User: The target is mitochondrial acyl carrier protein 2 from Arabidopsis thaliana.

Target sequence: SEEVRGSFLDKSEVTDRVLSVVKNFQKVDPSKVTPKANFQNDLGLDSLDSVEVVMALEEEFGFEIPDNEADKIQSIDLAVDFIASHPQAK

Starting minibinder sequence: DGDKKLRDAFEFMKGTRDLRRKGYALAMVVLDAVEDEKERKEVRELFDNLSNAKWSILVQFALDNEAKYGSASDFADDIVKELKRLSQ

Co-folded model of the target and the binder:
Amino acid sequence: SEEVRGSFLDKSEVTDRVLSVVKNFQKVDPSKVTPKANFQNDLGLDSLDSVEVVMALEEEFGFEIPDNEADKIQSIDLAVDFIASHPQAK
Amino acid sequence: DGDKKLRDAFEFMKGTRDLRRKGYALAMVVLDAVEDEKERKEVRELFDNLSNAKWSILVQFALDNEAKYGSASDFADDIVKELKRLSQ
């Protein structure tokens, strides 16, 4: 496989955009939104909130995250890692 | 418009195979239609504690009964009753 990835987003860009999406949630304290924040443990998000966050990320980055992958996205760094490794992310 | 939200939610639920997305759409219509803040918080907690197996039952219950619902309020009443039954 090729490592030429003109379609892959820069990880620092993905991080900034994920942080922004999460900070826009009314329930979330923006000062607790850090690059490694756990959705439930650090940000107080329940299961419905977590689904909403993942869906907001799908809208932000323009691609659908499969259910089995979405279940694994429990923190900001996991979201960033998944999105930055995904060539459909815009 | 609660009735438009209900119709949109059913179209969304039928258009995805993903239980989580189906459950989210269902929950949002219900929570929006429950006007009492104390009851809304109670219902939200019941959703939060519901297992995936029971979510599947609740979503299928909603889909099987789609034709019955004339309003988001009727939908929410019926779903809350089923949710409480599943949560016991």
């Amino acid at each position: 496989s090729e490592e030429v990835r003109g379609s892959f987003l820069d990880k620092s860009e993905v991080t900034d955009r994920v942080l922004s999406v999460v900070k826009n949630f009314q329930k979330v304290d923006p000062s607790k939104v850090t690059p490694k924040a756990n959705f439930q443990n650090d940000l107080g998000l329940d299961s419905l909130d977590s689904v909403e966050v993942v869906m907001a990320l799908e809208e932000e980055f323009g691609f659908e995250i499969p259910d089995n992958e979405a279940d694994k996205i429990q923190s900001i760094d996991l979201a960033v890692d998944f999105i930055a490794s995904h060539p459909q992310a815009k | 418009d609660g009735d438009k939200k209900l119709r949109d939610a059913f179209e969304f639920m039928k258009g995805t195979r993903d239980l989580r997305r189906k459950g989210y759409a269902l929950a949002m219509v219900v929570l929006d239609a429950v006007e009492d803040e104390k009851e809304r918080k109670e219902v939200r907690e019941l959703f939060d504690n519901l297992s995936n197996a029971k979510w599947s039952i609740l979503v299928q219950f909603a889909l099987d009964n789609e034709a019955k619902y004339g309003s988001a309020s009727d939908f929410a009443d019926d779903i809350v009753k089923e949710l409480k039954r599943l949560s016991q």

Reply: Every structure and outcome here is a computed prediction, not a measurement.

User: Binder R44, on helix 3, forms salt bridges with target D46 and D49 and rests against target L48. Tell me whether R44K affects predicted binding.

Reply: It seems to: predicted binding weakens, so the starting design remains the baseline. The candidate has no reliable placement on the target. Lysine keeps the charge, but may lack the reach and branched tip to engage both aspartates.

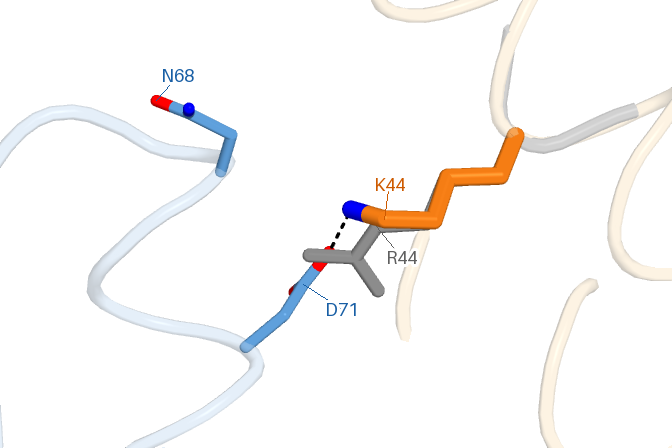
R44K near target N68 and D71, with the old binder laid onto the new pose, the old side chain gray, the new one orange and target residues blue. Only one of the repeated predictions is pictured each time, with dashes for its possible hydrogen bonds; only those that persist from model to model count as bonds in the text.

User: On binder helix 2, R20 touches target V51 and D67 and pairs with D71, while binder A27 touches target L48. Is binding predicted to be better with R20K+A27F?

Reply: No, worse, and the binding arrangement becomes uncertain. Phenylalanine may crowd target L48, but this candidate cannot separate the two substitutions.

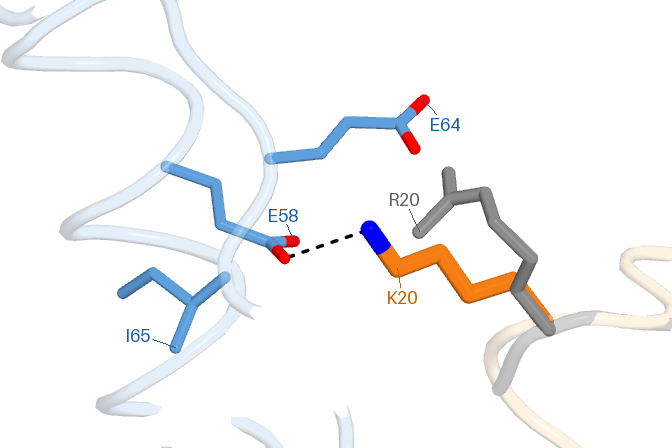
R20K near target E58, E64 and I65, with the old binder overlaid on the new pose.

User: Hypothetically, would R20Y alone, giving up that salt bridge to target D71, make predicted binding worse or better?

Reply: Much worse. No dependable pose emerges. Tyrosine removes a positive charge beside two target aspartates, and its rigid ring may fit poorly where a flexible chain lay.

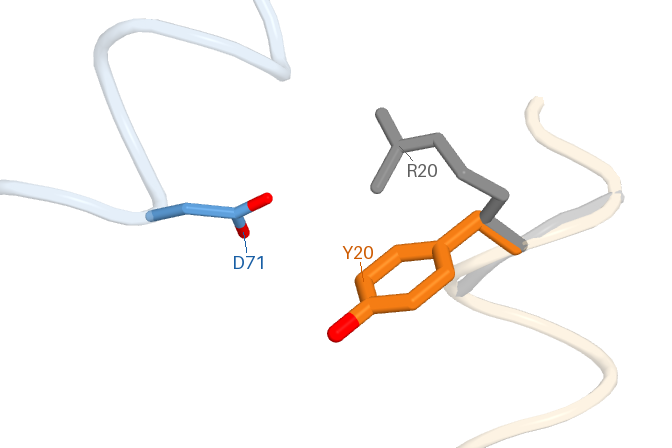
R20Y near target D71, with the old binder overlaid on the new pose.

User: Binder L31, on helix 2, only grazes target L48. Tell me whether L31I affects predicted binding.

Reply: It doesn't appear to, and the baseline stays. Isoleucine is just as peripheral, which probably explains the tolerance. Elsewhere, binder R20 trades its contacts with target V51 and D71 for a salt bridge to E58 and a hydrogen bond to the I65 backbone.

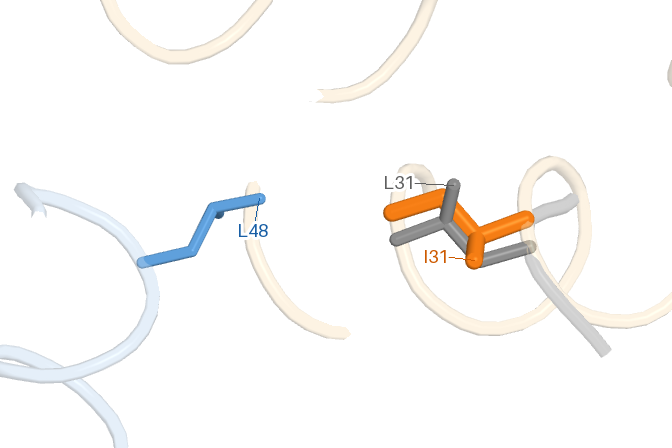
L31I beside target L48.

User: Is binding expected to be better with R20S, shortening the side chain that reaches target V51, D67 and D71?

Reply: No, probably worse. The new contacts are uncertain, but serine is uncharged and likely too short to cover target V51.

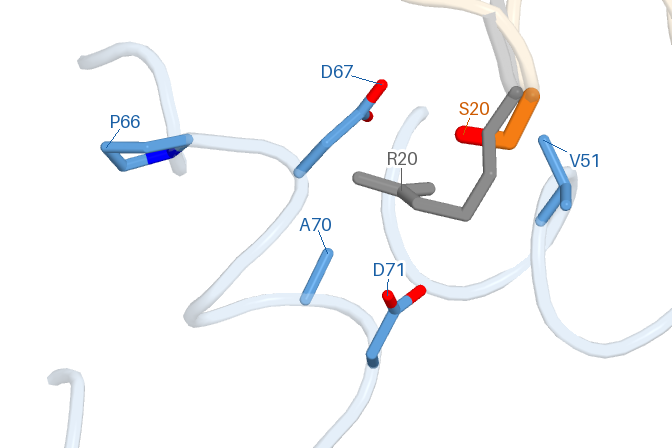
R20S with target V51, D67, A70 and D71.

User: Binder E35, in a loop, and R40, on helix 3, make no lasting target contact. Would E35D+R40K make predicted binding worse or better?

Reply: Neither, so the pair is not kept. Both replacements preserve charge and stay off the interface, plausibly why they matter little. Binder R20 gains a hydrogen bond to the target D67 backbone, binder R44 nears the similarly charged target K27, and binder F47 leaves target L48.

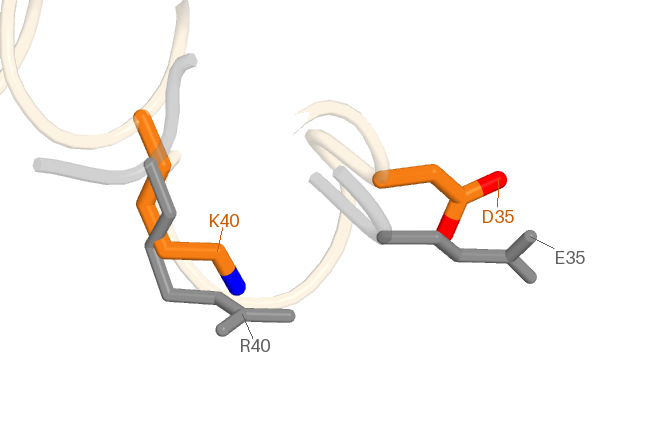
E35D+R40K, with no target residue close enough to draw.

User: Tell me whether R20V, replacing the arginine that meets target V51, D67 and D71, affects modelled binding.

Reply: It seems to: modelled binding weakens sharply. The binder cannot be placed with confidence. Valine is short and branches next to the backbone, so it may both lose reach and suit the helix poorly.

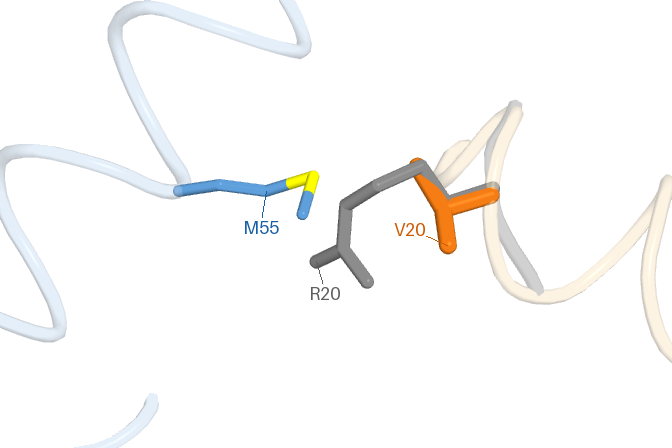
R20V near target M55, with the old binder overlaid on the new pose.

User: Binder D48, on helix 3, hydrogen-bonds to target S47 but lies against the negative target D46. Is predicted binding better with R20K+D48N, which also changes the partner of target D71?

Reply: Yes, better, and this becomes the baseline. Binder K20 keeps the contact with target V51 and the salt bridge to D71. Binder N48 hydrogen-bonds to target D46, S47 and the L48 backbone, although binder F47 loses its contact there. Replacing charge repulsion with a hydrogen bond plausibly helps, but neither substitution can be credited alone.

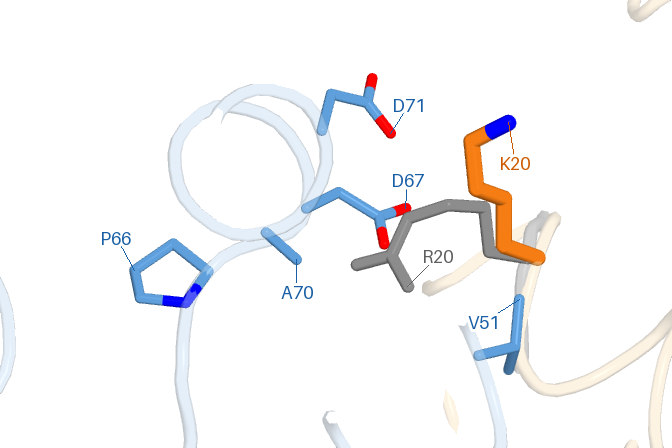
R20K with target V51, D67, A70 and D71.

User: Hypothetically, would R44L, at the arginine bridging target D46 and D49, make predicted binding worse or better?

Reply: Far worse, with no trustworthy pose. Leucine could in principle lie against target L48, but it offers nothing to either aspartate, which is the likely problem.

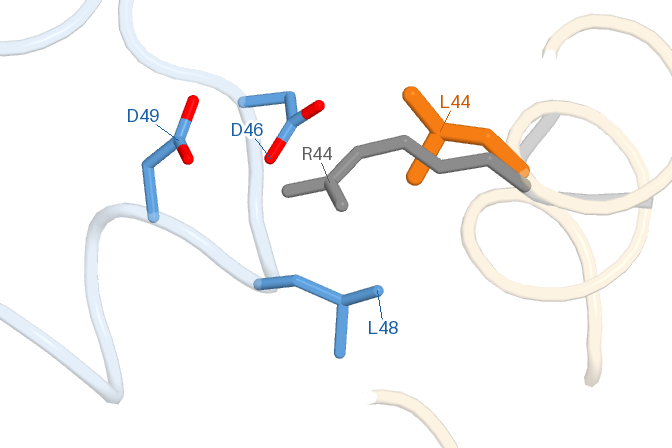
R44L with target D46, L48 and D49.

User: Binder A27 sits against target L48. Tell me whether A27Y affects predicted binding.

Reply: It seems to: predicted binding weakens greatly. The pose is unresolved, but alanine probably lets helix 2 approach target L48 closely, leaving no room for a ring. That would also fit the earlier candidate containing A27F.

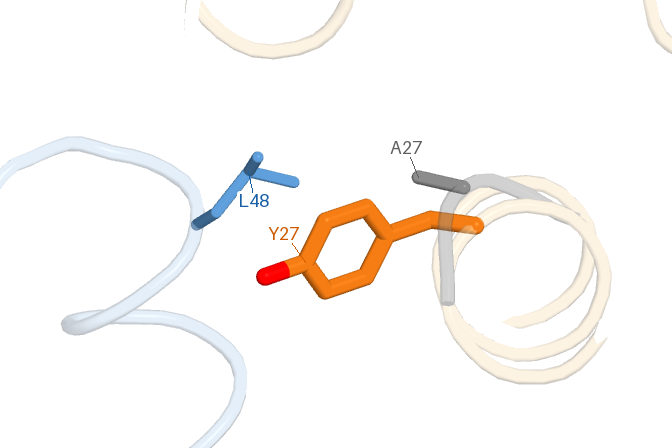
A27Y beside target L48.

User: Is binding expected to be better with R44H, changing the residue that contacts target D46, L48 and D49?

Reply: No, worse. The new contacts cannot be read reliably. Histidine is shorter than arginine and mostly neutral, so it probably cannot sustain the two salt bridges.

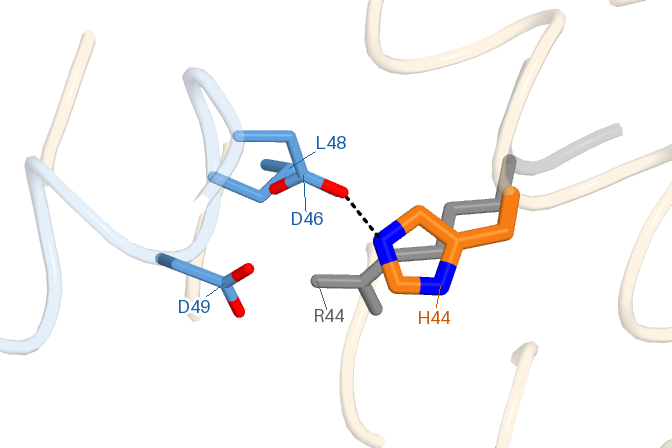
R44H with target D46, L48 and D49.

User: Binder R21, on helix 2, pairs with target E58 and hydrogen-bonds to the I65 backbone, while binder R44 holds target D46 and D49. Would R21W+R44Y make predicted binding worse or better?

Reply: Much worse, and no convincing arrangement appears. Bulky neutral rings replace positive charges at two acidic patches, presumably costing salt bridges at both. Each substitution's share is unknown.

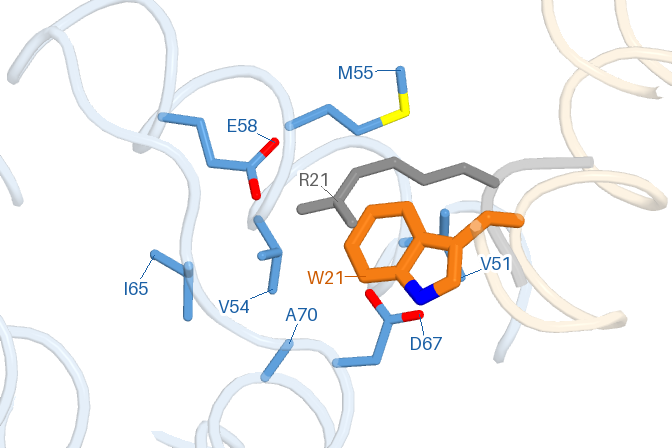
R21W with nearby target residues, including M55, E58 and I65.

User: Tell me whether R21K, at that same contact with target E58 and I65, affects predicted binding.

Reply: It seems to: predicted binding improves, and R21K joins the baseline. Binder K21 retains the salt bridge to target E58, gives up the backbone hydrogen bond and lies against target M55. Lysine may suit this spot because its hydrocarbon stem can meet methionine while its tip reaches glutamate.

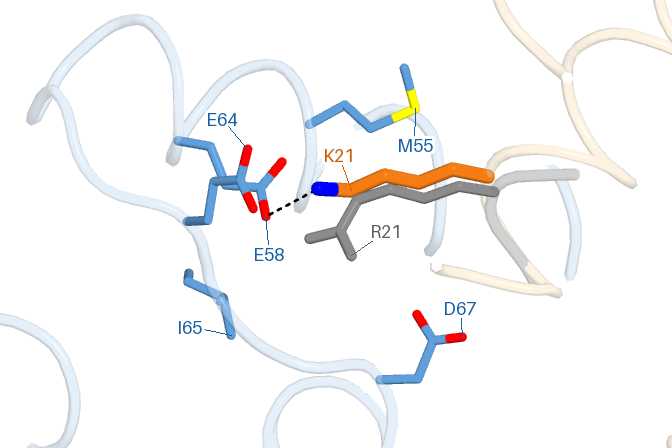
R21K with nearby target residues, including M55, E58 and I65.

User: Binder D18, in the loop before helix 2, presses against target D67, another negative residue. Is predicted binding better with D18S?

Reply: Yes, far better, and the substitution is carried forward. Binder S18 hydrogen-bonds to target D67, and binder K20 nestles against target V51 and A70. A small neutral hydroxyl likely relieves the repulsion while giving the target's carboxylate a partner.

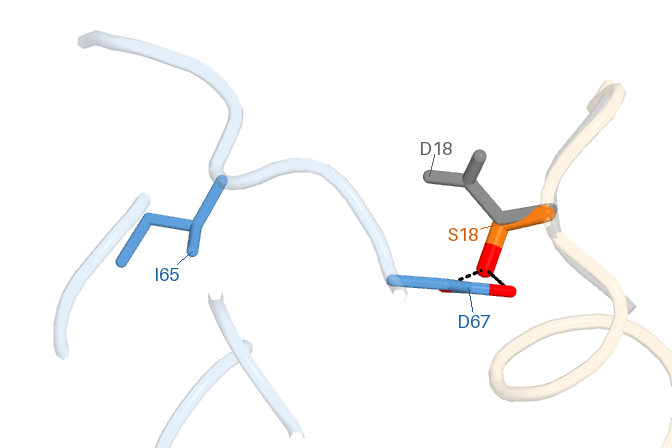
D18S with target I65 and D67.

User: Binder K20 now touches target V51, D67 and A70 and pairs with D71. Binder M28, also on helix 2, just brushes target L48. Would K20L+M28L make predicted binding worse or better?

Reply: Neither, so the baseline holds. Binder L20 keeps the contacts with target V51 and D67, including a hydrogen bond from its own backbone, but loses A70 and D71. Binder L28 makes no stable contact, and binder Y24 loses a hydrogen bond to target E52. The salt bridge may be dispensable when enough packing remains, though M28L could mask a cost.

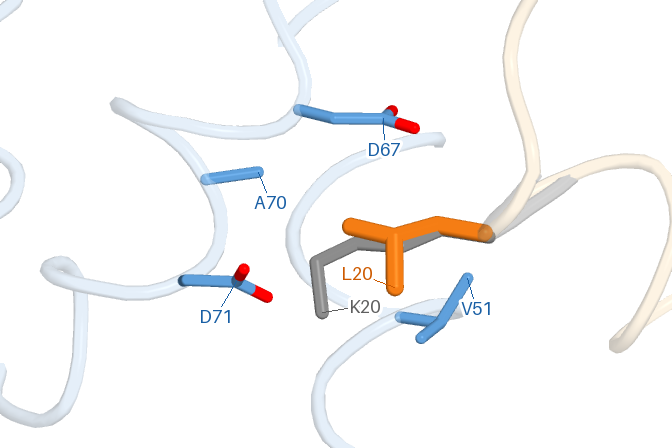
K20L with target V51, D67, A70 and D71.

User: Binder K20 pairs with target D71, and binder R44 with target D46 and D49. Tell me whether K20W+R44K affects predicted binding.

Reply: It seems to: predicted binding falls steeply. Binder W20 spreads over target V51, V54, M55, D67 and A70 and hydrogen-bonds to D67, but cannot pair with D71. Binder K44 keeps the bridge to target D49 but loses D46. Binder L19 and Y24 lose hydrogen bonds, and K21 leaves target M55, while binder M28 meets target L48. The large ring may displace its neighbours, but R44K is unfavorable alone in the starting design, so tryptophan cannot take all the blame.

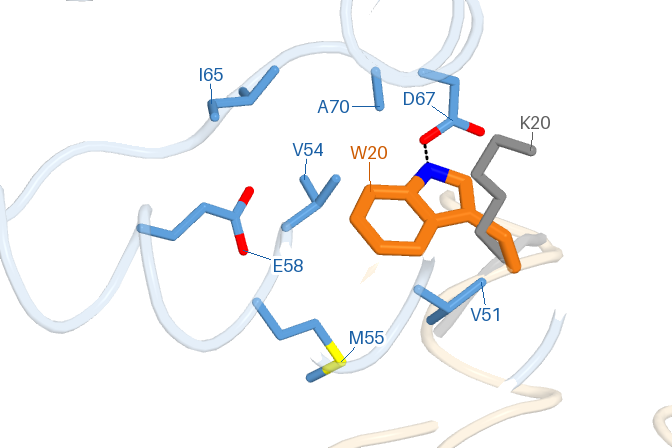
K20W with nearby target residues, including V51, V54, M55, D67 and A70.

User: Binder R40 has no consistent target contact. Is binding expected to be better with R40K alone?

Reply: No, about the same, and it is not kept. Binder K40 also stays clear of the target, likely explaining the result. Binder N48 gains a backbone hydrogen bond with target S47, while binder Y24 loses its bond to target E52.

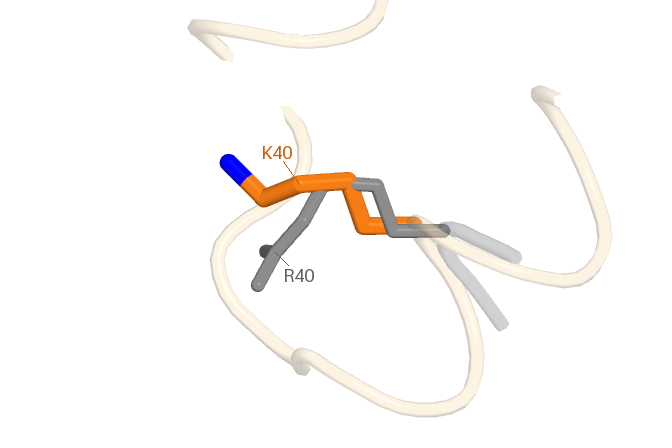
R40K, with no target residue close enough to draw.

User: Hypothetically, would K20A, trimming the side chain that meets target V51, D67, A70 and D71, make predicted binding worse or better?

Reply: Probably worse, so lysine stays. Binder A20 still touches target V51 and bonds through its backbone to D67, but the other packing and the salt bridge disappear. Binder R44 also no longer lies near target K27. Unlike leucine, alanine may offer too little surface to make up for the missing charge.

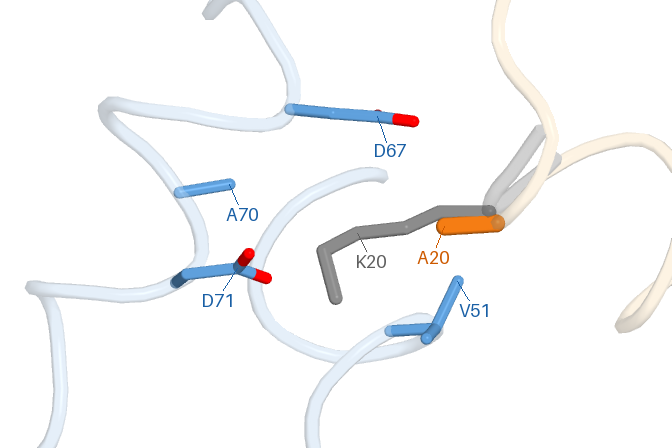
K20A with target V51, D67, A70 and D71.

User: Which candidate comes out best overall?

Reply: The one carrying D18S+R20K+R21K+D48N, which has a confidently modelled interface and is predicted to bind far better than the start.

Its sequence: DGDKKLRDAFEFMKGTRSLKKKGYALAMVVLDAVEDEKERKEVRELFNNLSNAKWSILVQFALDNEAKYGSASDFADDIVKELKRLSQ

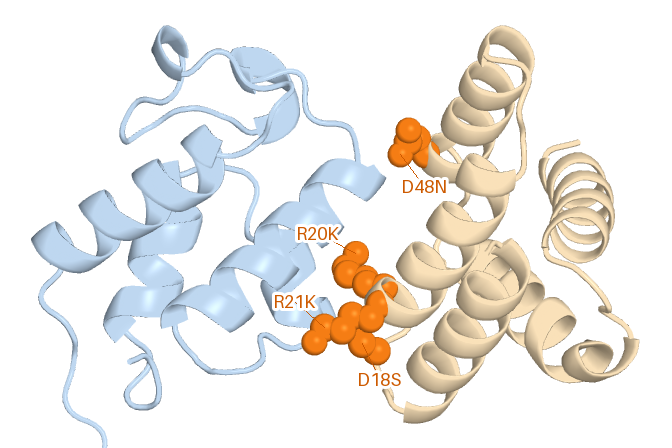
The whole final complex, with the target pale blue, the binder pale orange and side chains that differ from the start as orange spheres.

User: What does this target want from a binder?

Reply: The predictions favor positive or neutral polar groups facing its acidic residues, with close packing on the hydrophobic residues between them. Binder position 44 prefers arginine, which spans target D46 and D49, over lysine, histidine or leucine. Binder position 21 prefers lysine, meeting target M55 and E58. Binder position 20 suits a long, flexible side chain such as lysine, with leucine tolerated alongside M28L.

Neutral hydrogen-bonding residues are favored at binder S18, facing target D67, and apparently at binder N48, facing target D46 and S47, although D48N appears only together with R20K. Binder A27 is best kept small against target L48. Binder Y24 covers target V51, E52 and M55, and binder F47 touches target L48 in the final model, but no candidate varies either aromatic residue.

The predictions argue against an acidic side chain beside a target aspartate, rings at binder positions 20 and 27, valine and probably smaller residues at 20, and giving up arginine at 44.